# Sequence changes in a minibinder for dual specificity phosphatase 28

Target, dual specificity phosphatase 28: MMQLWQVTASLLLGTARAACDEELLAREGVTFCVNVSRQQPFPALRSVRGLRVPVWDRPDEDLRRWFEPCGAAIEAAVRAGGRCLVYCKNGRSRSAAICTAYLMRHRQLSLKEAFEAVKTARPVAEPNAGFWSQLQRYEEELQIQKKSALLSKGLKNSDV

Starting minibinder: SSSVEYLRRSLKFLLAAVKVMVESRPVKNKKEVLKELEELAKETDKAKTREEFKEIKEKAEEVAKKAGLPEDWKKLFVFLY

In silico complex, binder last:
Amino acid sequence: MMQLWQVTASLLLGTARAACDEELLAREGVTFCVNVSRQQPFPALRSVRGLRVPVWDRPDEDLRRWFEPCGAAIEAAVRAGGRCLVYCKNGRSRSAAICTAYLMRHRQLSLKEAFEAVKTARPVAEPNAGFWSQLQRYEEELQIQKKSALLSKGLKNSDV
Amino acid sequence: SSSVEYLRRSLKFLLAAVKVMVESRPVKNKKEVLKELEELAKETDKAKTREEFKEIKEKAEEVAKKAGLPEDWKKLFVFLY
């Protein structure tokens, strides 16, 4: 039974069961894990580094504060030539939300485009309603940053 | 030996992740901040003691603070060890 889904060439979505399958992780070239859970274990591999995001799959959990640091860590691991596994217990809600946020920030995708990529890899992916609302706010924040950066660049160009 | 190399890899990863955050965000004096992070990575390659890694980590924290990164960036420091 498949417990690991390829979202991009370097980004994998999975379950806690897949994360504990050391042979699978080695075979897939996983070097970094994002463990989006309070209770699920990390793989017992010294070659794999990890970041715990200790949240329940509940709408009132604050996942948004993790979007930026997780995205940066995933991107750093990918640039180093490794593959990153993002997982929670069932690979449906928490890990899907983190993958979506990463794609929005680091692949410059809209929320719709980013989630479509996740859903294509894992058809049952479904962030809970609270996490979805947090992703919508994140999209708004990224749009504001992009607009602000363009205005700053435009002002500098006009001064030349 | 093995403990030192673990600390070195952990700090190198931390610096790489902080660099990514600086690159992706509207940071004042971005080029200067990125250069400082690059110099810290070079220091990390040469470091041999836990005290040296601790000093470099503290400098990285100062650079991140100067860059105006949100406080949540501190969650990346959980990797050091």
């Amino acid at each position: 039974m498949m417990q690991l889904w390829q979202v991009t060439a370097s980004l994998l979505l999975g379950t806690a069961r897949a994360a504990c399958d050391e042979e699978l992780l080695a075979r897939e070239g996983v070097t970094f894990c994002v463990n989006v859970s309070r209770q699920q274990p990390f793989p017992a591999l010294r070659s794999v580094r990890g970041l715990r995001v200790p949240v329940w799959d509940r709408p009132d959990e604050d996942l948004r504060r993790w979007f930026e640091p997780c995205g940066a860590a995933i991107e750093a691991a990918v640039r180093a030539g490794g593959r990153c596994l993002v997982y929670c217990k069932n690979g449906r809600s928490r890990s899907a939300a983190i993958c979506t946020a990463y794609l929005m920030r680091h692949r410059q995708l809209s929320l719709k485009e980013a989630f479509e990529a996740v859903k294509t890899a894992r058809p049952v992916a479904e962030p809970n309603a609270g996490f979805w609302s947090q992703l919508q706010r994140y999209e708004e924040e990224l749009q504001i940053q992009k607009k602000s950066a363009l205005l700053s660049k435009g002002l500098k160009n006009s001064d030349v | 030996s093995s403990s030192v190399e673990y600390l070195r890899r952990s700090l190198k990863f931390l610096l790489a992740a902080v660099k990514v955050m600086v690159e992706s965000r509207p940071v004042k004096n971005k080029k200067e901040v990125l250069k400082e992070l690059e110099e810290l990575a070079k220091e990390t390659d040469k470091a041999k003691t836990r005290e040296e890694f601790k000093e470099i980590k503290e400098k990285a924290e100062e650079v991140a603070k100067k860059a105006g990164l949100p406080e949540d960036w501190k969650k990346l420091f959980v990797f050091l060890y």

All structures and outcomes here are computed predictions, and no binding has been measured.

## Trial 1

The starting design, the current lead, takes three changes: A to I at position 17, P to R at position 26 and L to H at position 76. Binder A17 grazes target A72, A73 and A76, P26 rests on target Q145, and L76 on target P69.

The set is predicted to be harmless, and the lead stays. I17 packs on target A72 and A73, and H76 on W66 and P69. R26 only brushes target S148, and binder R25 loses its salt bridge to target E68. Gains and losses may cancel.

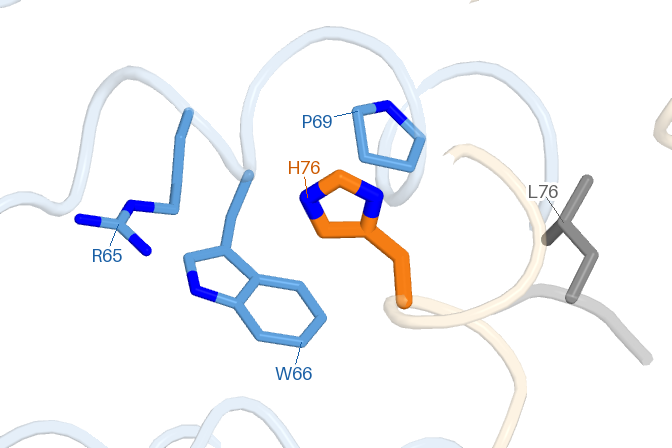
L to H at position 76 near target R65, W66 and P69, with the old binder overlaid on the new pose (old side chain gray, new orange, target blue). Here and below, any dashes link polar atoms that lie close in one sampled model; the text follows the consensus of the predictions, so the two can differ.

## Trial 2

The change is D to E at position 72, in binder helix 4, where the aspartate lies against target R65. The design ranks about level with the current lead and is set aside. The longer acid meets target P69 instead, apparently an even trade.

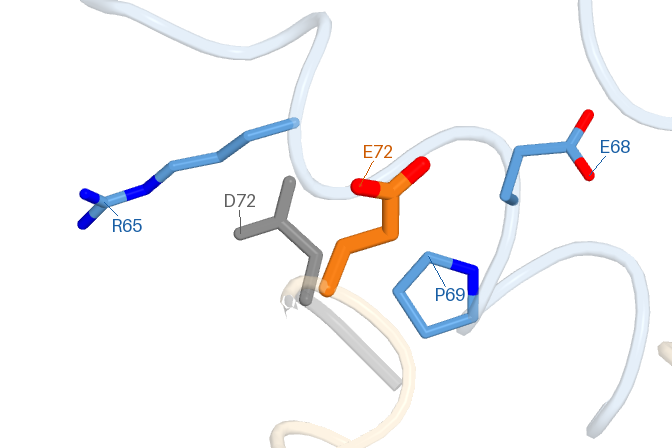
D to E at position 72, with target R65, E68 and P69.

## Trial 3

Binder A16, in helix 1, just reaches target A76. Changing A to L at position 16 leaves binding about as likely, by the model, so the lead stands. Leucine packs on that alanine, but the extra contact brings no evident benefit.

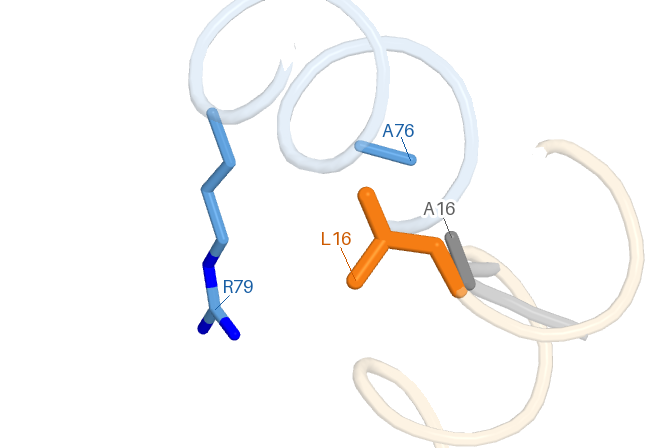
A to L at position 16, with target A76 and R79.

## Trial 4

K to V at position 75 replaces a lysine that lies along target R65, W66 and P69, its positive charge close to the arginine's. This is predicted to be harmless but is not kept. Valine holds W66 and P69, and relief of charge repulsion may balance the lost R65 packing.

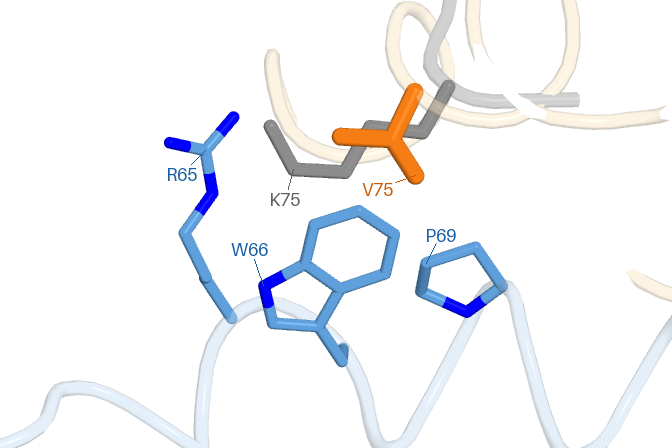
K to V at position 75, with target R65, W66 and P69.

## Trial 5

This trial combines F to M at position 13, S to E at position 24 and F to M at position 79. Binder F13 sits among target F32, A73, A76 and A77. S24 packs on target R105 with a backbone hydrogen bond, and F79 touches target L51.

The variant ranks lower. M13 keeps only target F32 and A77, E24 retains the hydrogen bond but packs on H106, and M79 meets F32 and L51. Poorer filling of the hydrophobic patch at binder position 13 is a plausible cause, though not isolated.

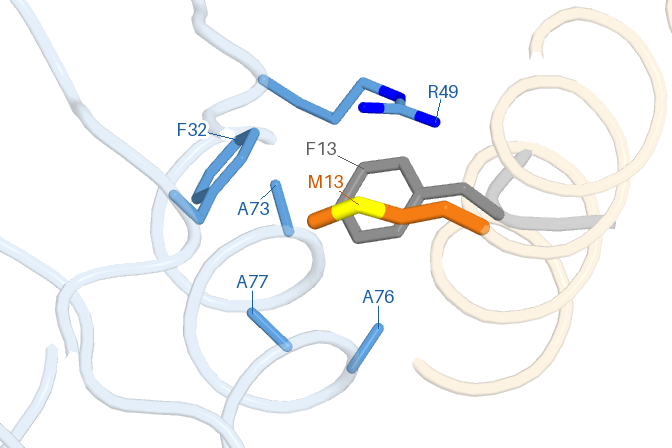
F to M at position 13, with target F32, R49, A73, A76 and A77.

## Trial 6

The changes are F to L at position 13, L to Y at position 76 and F to A at position 79. The old residues cover the target's F32 patch, P69 and L51, respectively. The result is far less likely to bind, by the model, and cannot be placed reliably on the target. Removing two aromatic rings may strip too much hydrophobic surface.

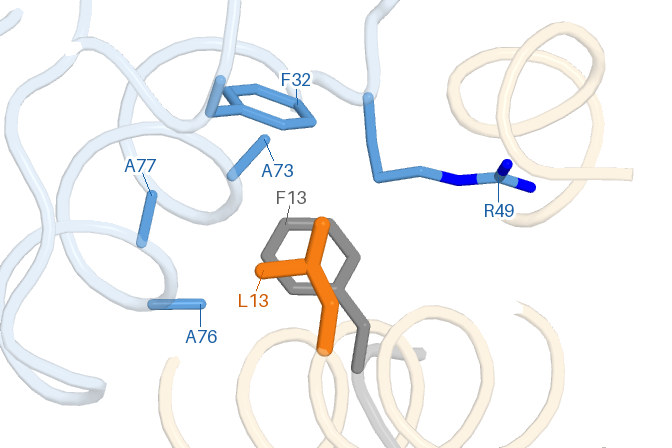
F to L at position 13, with target F32, R49, A73, A76 and A77.

## Trial 7

Binder V20 nestles against A72, E75, A76 and R79 on a target helix. V to M at position 20 is predicted to be very harmful, leaving no trustworthy binding arrangement. Compact valine probably fits where the helices approach too closely for a longer side chain.

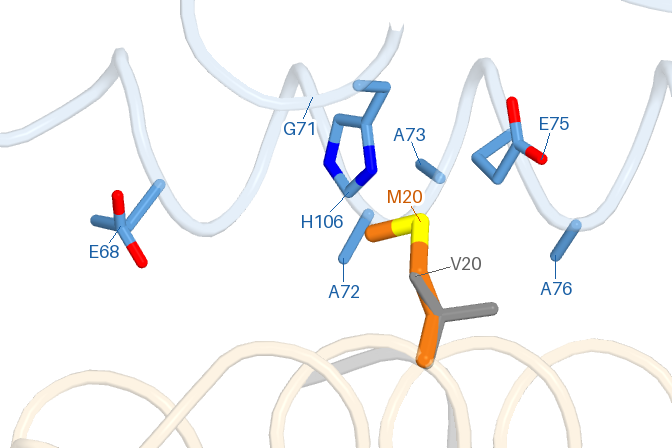
V to M at position 20, overlaid on the earlier pose near target A72, E75, A76 and H106.

## Trial 8

Here the changes are R to Y at position 9, D to N at position 72 and F to L at position 79. Binder R9 sits near the like-charged target R49, while D72 touches target R65 and F79 target L51.

The design ranks much lower. Y9 now lies on target A72 and A73, N72 has no lasting contact, and L79 packs on F42 and G50, bonding to the latter's backbone. These new partners suggest the binder has slipped, with no single change clearly responsible.

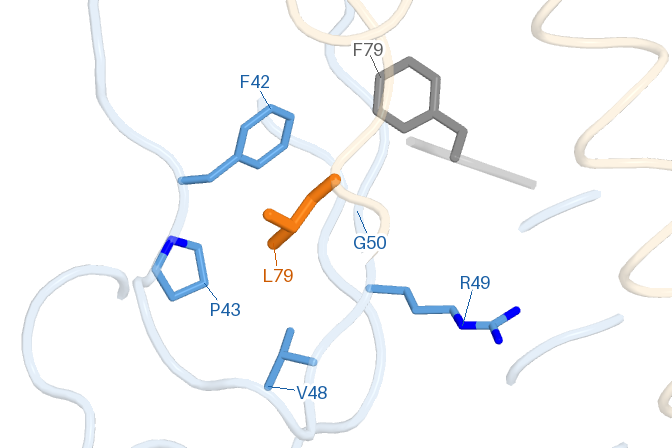
F to L at position 79, with the old binder overlaid on the new pose near target F42, R49 and G50.

## Trial 9

Y to H at position 6 accompanies E to I at position 23 and V to R at position 78. Binder Y6 skims target R49, E23 forms a salt bridge with target R79, and V78 has no stable contact.

Binding becomes far less likely, by the model, and the binder docks differently. H6 is free of the target, I23 meets target P69, and R78 packs on F42, R49 and G50, hydrogen bonding to the P43 and G50 backbone. Losing the salt bridge may help unseat the original arrangement.

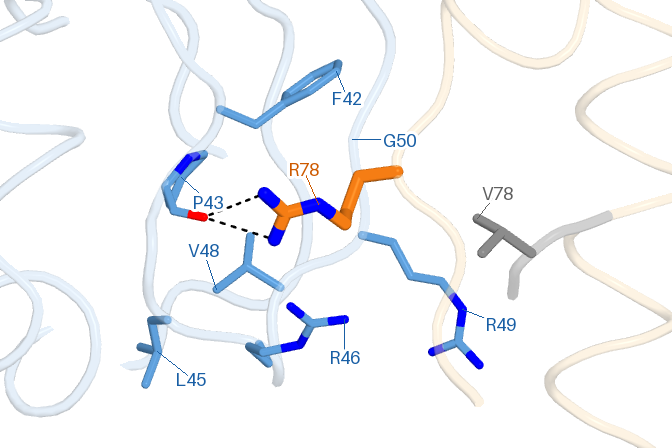
V to R at position 78, with the old binder overlaid on the new pose near target F42, P43, R49 and G50.

## Trial 10

This variant has S to H at position 24, R to N at position 25 and F to L at position 79. Binder S24 bonds to target R105, R25 pairs with target E68 while close to R105's positive charge, and F79 touches target L51.

The ranking is essentially unchanged, as is the lead. H24 keeps the backbone bond and packs on target H106, N25 hydrogen bonds to E68 and Q145, and L79 meets F32 and L51. Neutral polar contacts seem able to replace this salt bridge, and L79 alone is unlikely to explain trial 8.

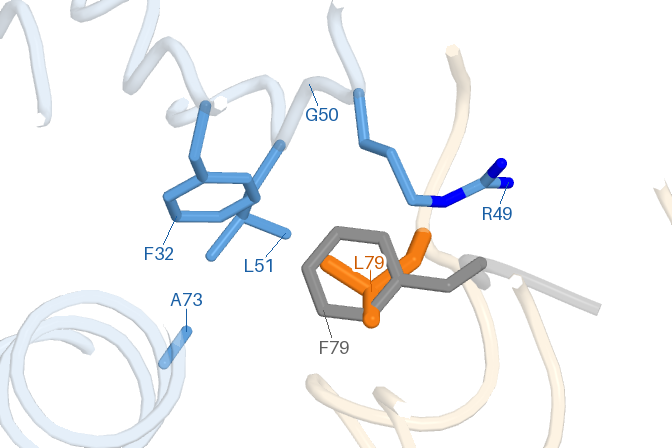
F to L at position 79, with target F32, G50 and L51.

## Trial 11

Three aromatics go in: Y to W at position 6, V to Y at position 20 and K to Y at position 75. The old residues meet target R49 (lightly), the A72 helix and the R65, W66 and P69 patch, respectively. The combination is predicted to be very harmful, with no dependable placement. Given trial 7, crowding at binder position 20 is the main suspect.

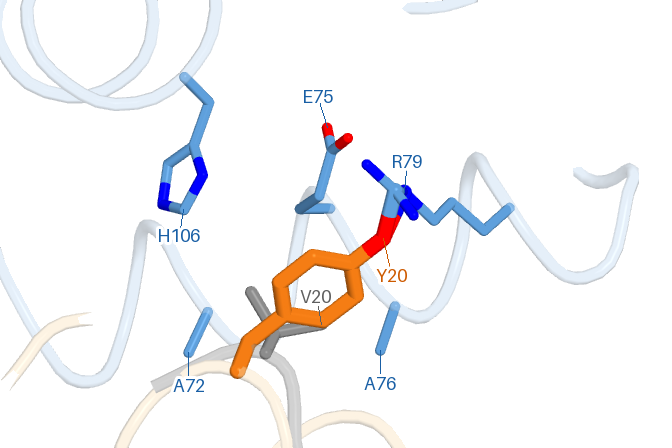
V to Y at position 20, with target A72, E75, A76, R79 and H106.

## Trial 12

A to I at position 17 now comes alone, replacing the alanine that grazes target A72, A73 and A76. It is predicted to be helpful and gives a new current lead.

I17 packs on target A72 and A73, probably filling space left above these small residues. Binder F13 trades target A73 for R49, L76 gains target R65 and W66, and K75's charge no longer sits near R65. The companion changes in trial 1 may have masked this benefit.

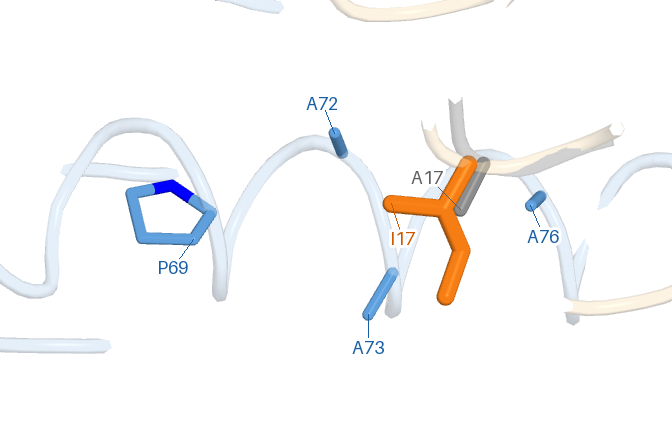
A to I at position 17, with target P69, A72, A73 and A76.

## Trial 13

The I17 lead takes Y to W at position 6, R to Y at position 9 and E to A at position 23. Binder Y6 and R9 sit near target R49, and E23 pairs with target R79.

This ranks far lower. Both new rings pack on target R49, but A23 loses touch with the target and several contacts gained in trial 12 disappear. As in trial 9, the missing salt bridge is a plausible, unisolated cause.

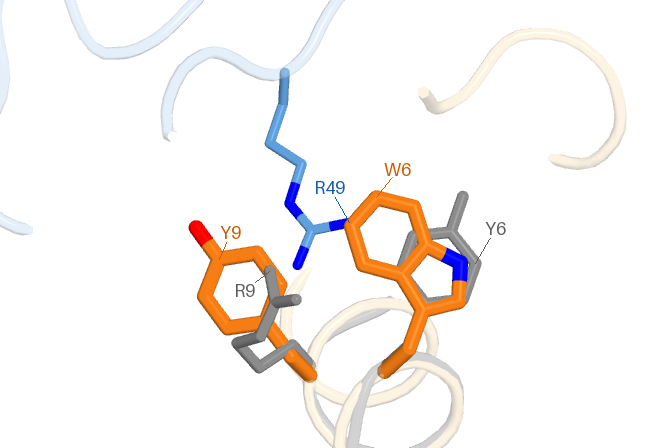
R to Y at position 9 and Y to W at position 6, with target R49.

## Trial 14

L to F at position 80 alters a residue in the binder's tail that packs on target F32 and L51. The design is less likely to bind, by the model. F80 keeps only target F32, and binder F79 loses its backbone hydrogen bond to target R52. The rigid ring may push the tail off this strand.

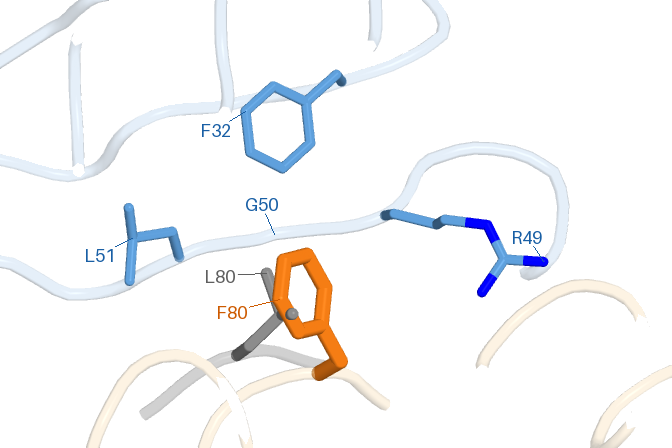
L to F at position 80, with target F32, R49, G50 and L51.

## Trial 15

The changes are F to A at position 13, R to V at position 25 and D to G at position 72. Binder F13 covers target F32, R49, A76 and A77, R25 pairs with target E68, and D72 brushes target R65. The variant ranks much lower, and its position on the target is uncertain. Losing the ring probably empties a hydrophobic site, though the lost salt bridge or a helix-loosening glycine could contribute.

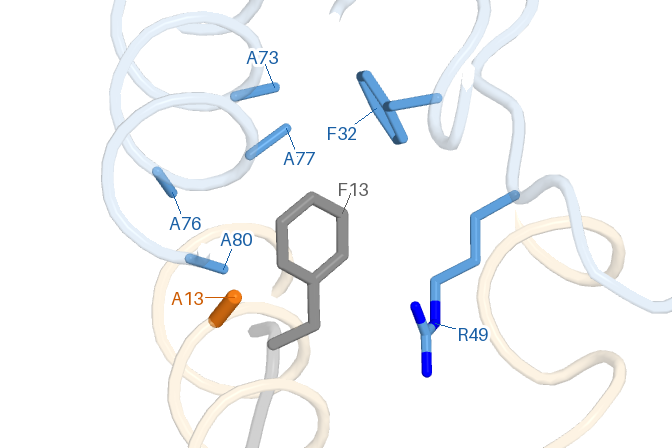
F to A at position 13, with target F32, R49, A76 and A77.

## Trial 16

S to E at position 3 and K to E at position 54 join F to L at position 77. Only binder F77 has a steady target contact, with P69. The design ranks higher and becomes the current lead.

None of the new residues holds a target contact. Binder M21 gains target E68 and D72 gains R65 and P69, while L76 loses R65 and W66. These shifts do not clearly explain the gain, and no one change can take credit.

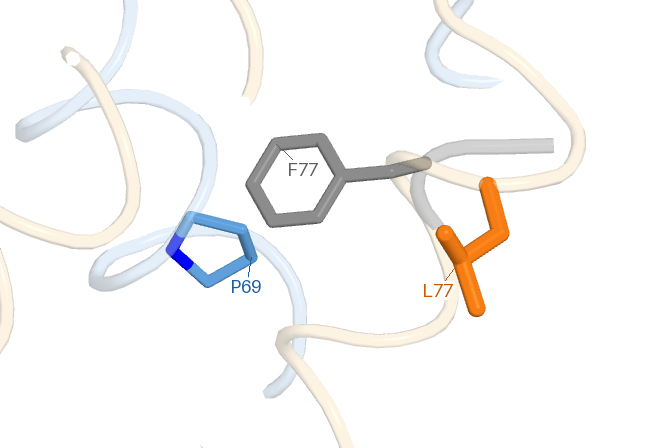
F to L at position 77, with target P69.

## Trial 17

On the new lead, F to L at position 13 replaces the ring lying on target F32, R49, A76 and A77. By the model, binding is far less likely. L13 retains only target R49, and binder D72 and K75 also lose contacts. This isolated change suggests the patch needs phenylalanine's broad ring, consistent with trials 5, 6 and 15.

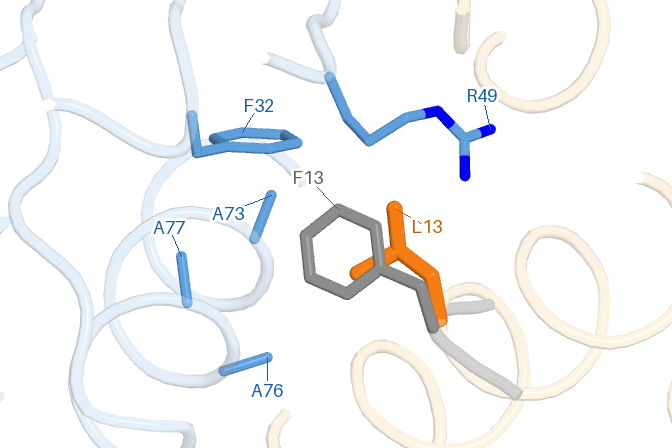
F to L at position 13, with target F32, R49, A76 and A77.

## Trial 18

The changes are Y to D at position 6, L to M at position 80 and Y to Q at position 81. Binder Y6 skims target R49, and L80 packs on target F32 and L51. Y81 lies on target F42 and G50, with backbone hydrogen bonds to R49 and G50.

They are predicted to be harmless, and the lead stays. D6 makes no lasting contact, M80 keeps both partners, and Q81 keeps its packing and the G50 bond, although binder D72 loses a salt bridge to target R65. Flexible side chains seem to preserve the tail's fit.

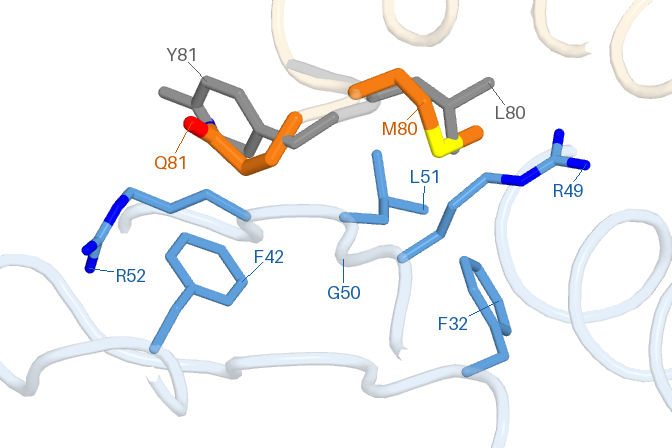
Y to Q at position 81 and L to M at position 80, with target F32, F42, G50 and L51.

## What the predictions favor

The best design comes from trial 16 and carries E3, I17, E54 and L77. It ranks above the start, with a confidently predicted interface.

Its sequence: SSEVEYLRRSLKFLLAIVKVMVESRPVKNKKEVLKELEELAKETDKAKTREEFEEIKEKAEEVAKKAGLPEDWKKLLVFLY

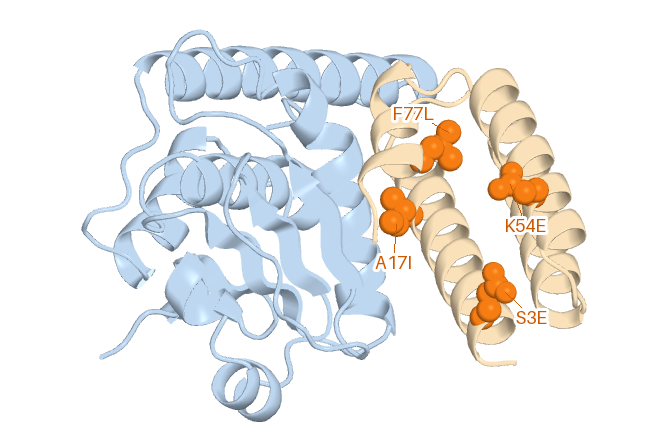
The whole final complex, target pale blue and binder pale orange, with changed side chains as orange spheres.

The predictions favor a closely fitted hydrophobic face on binder helix 1: phenylalanine at 13 over target F32, A76 and A77, isoleucine at 17 over A72 and A73, and compact valine at 20. An acid at 23, paired with target R79, looks worth keeping, though it was never changed alone.

Binder helix 4 and the tail form a second contact area. Positions 72, 75 and 76 cover target R65, W66 and P69 and accept some substitutions. Positions 79 to 81 follow the target strand from R49 to R52 through packing and backbone hydrogen bonds, with leucine or methionine suiting 80. Binder positions 24 and 25 tolerate other polar residues.

The predictions argue against smaller side chains at binder position 13, larger ones at 20 and phenylalanine at 80.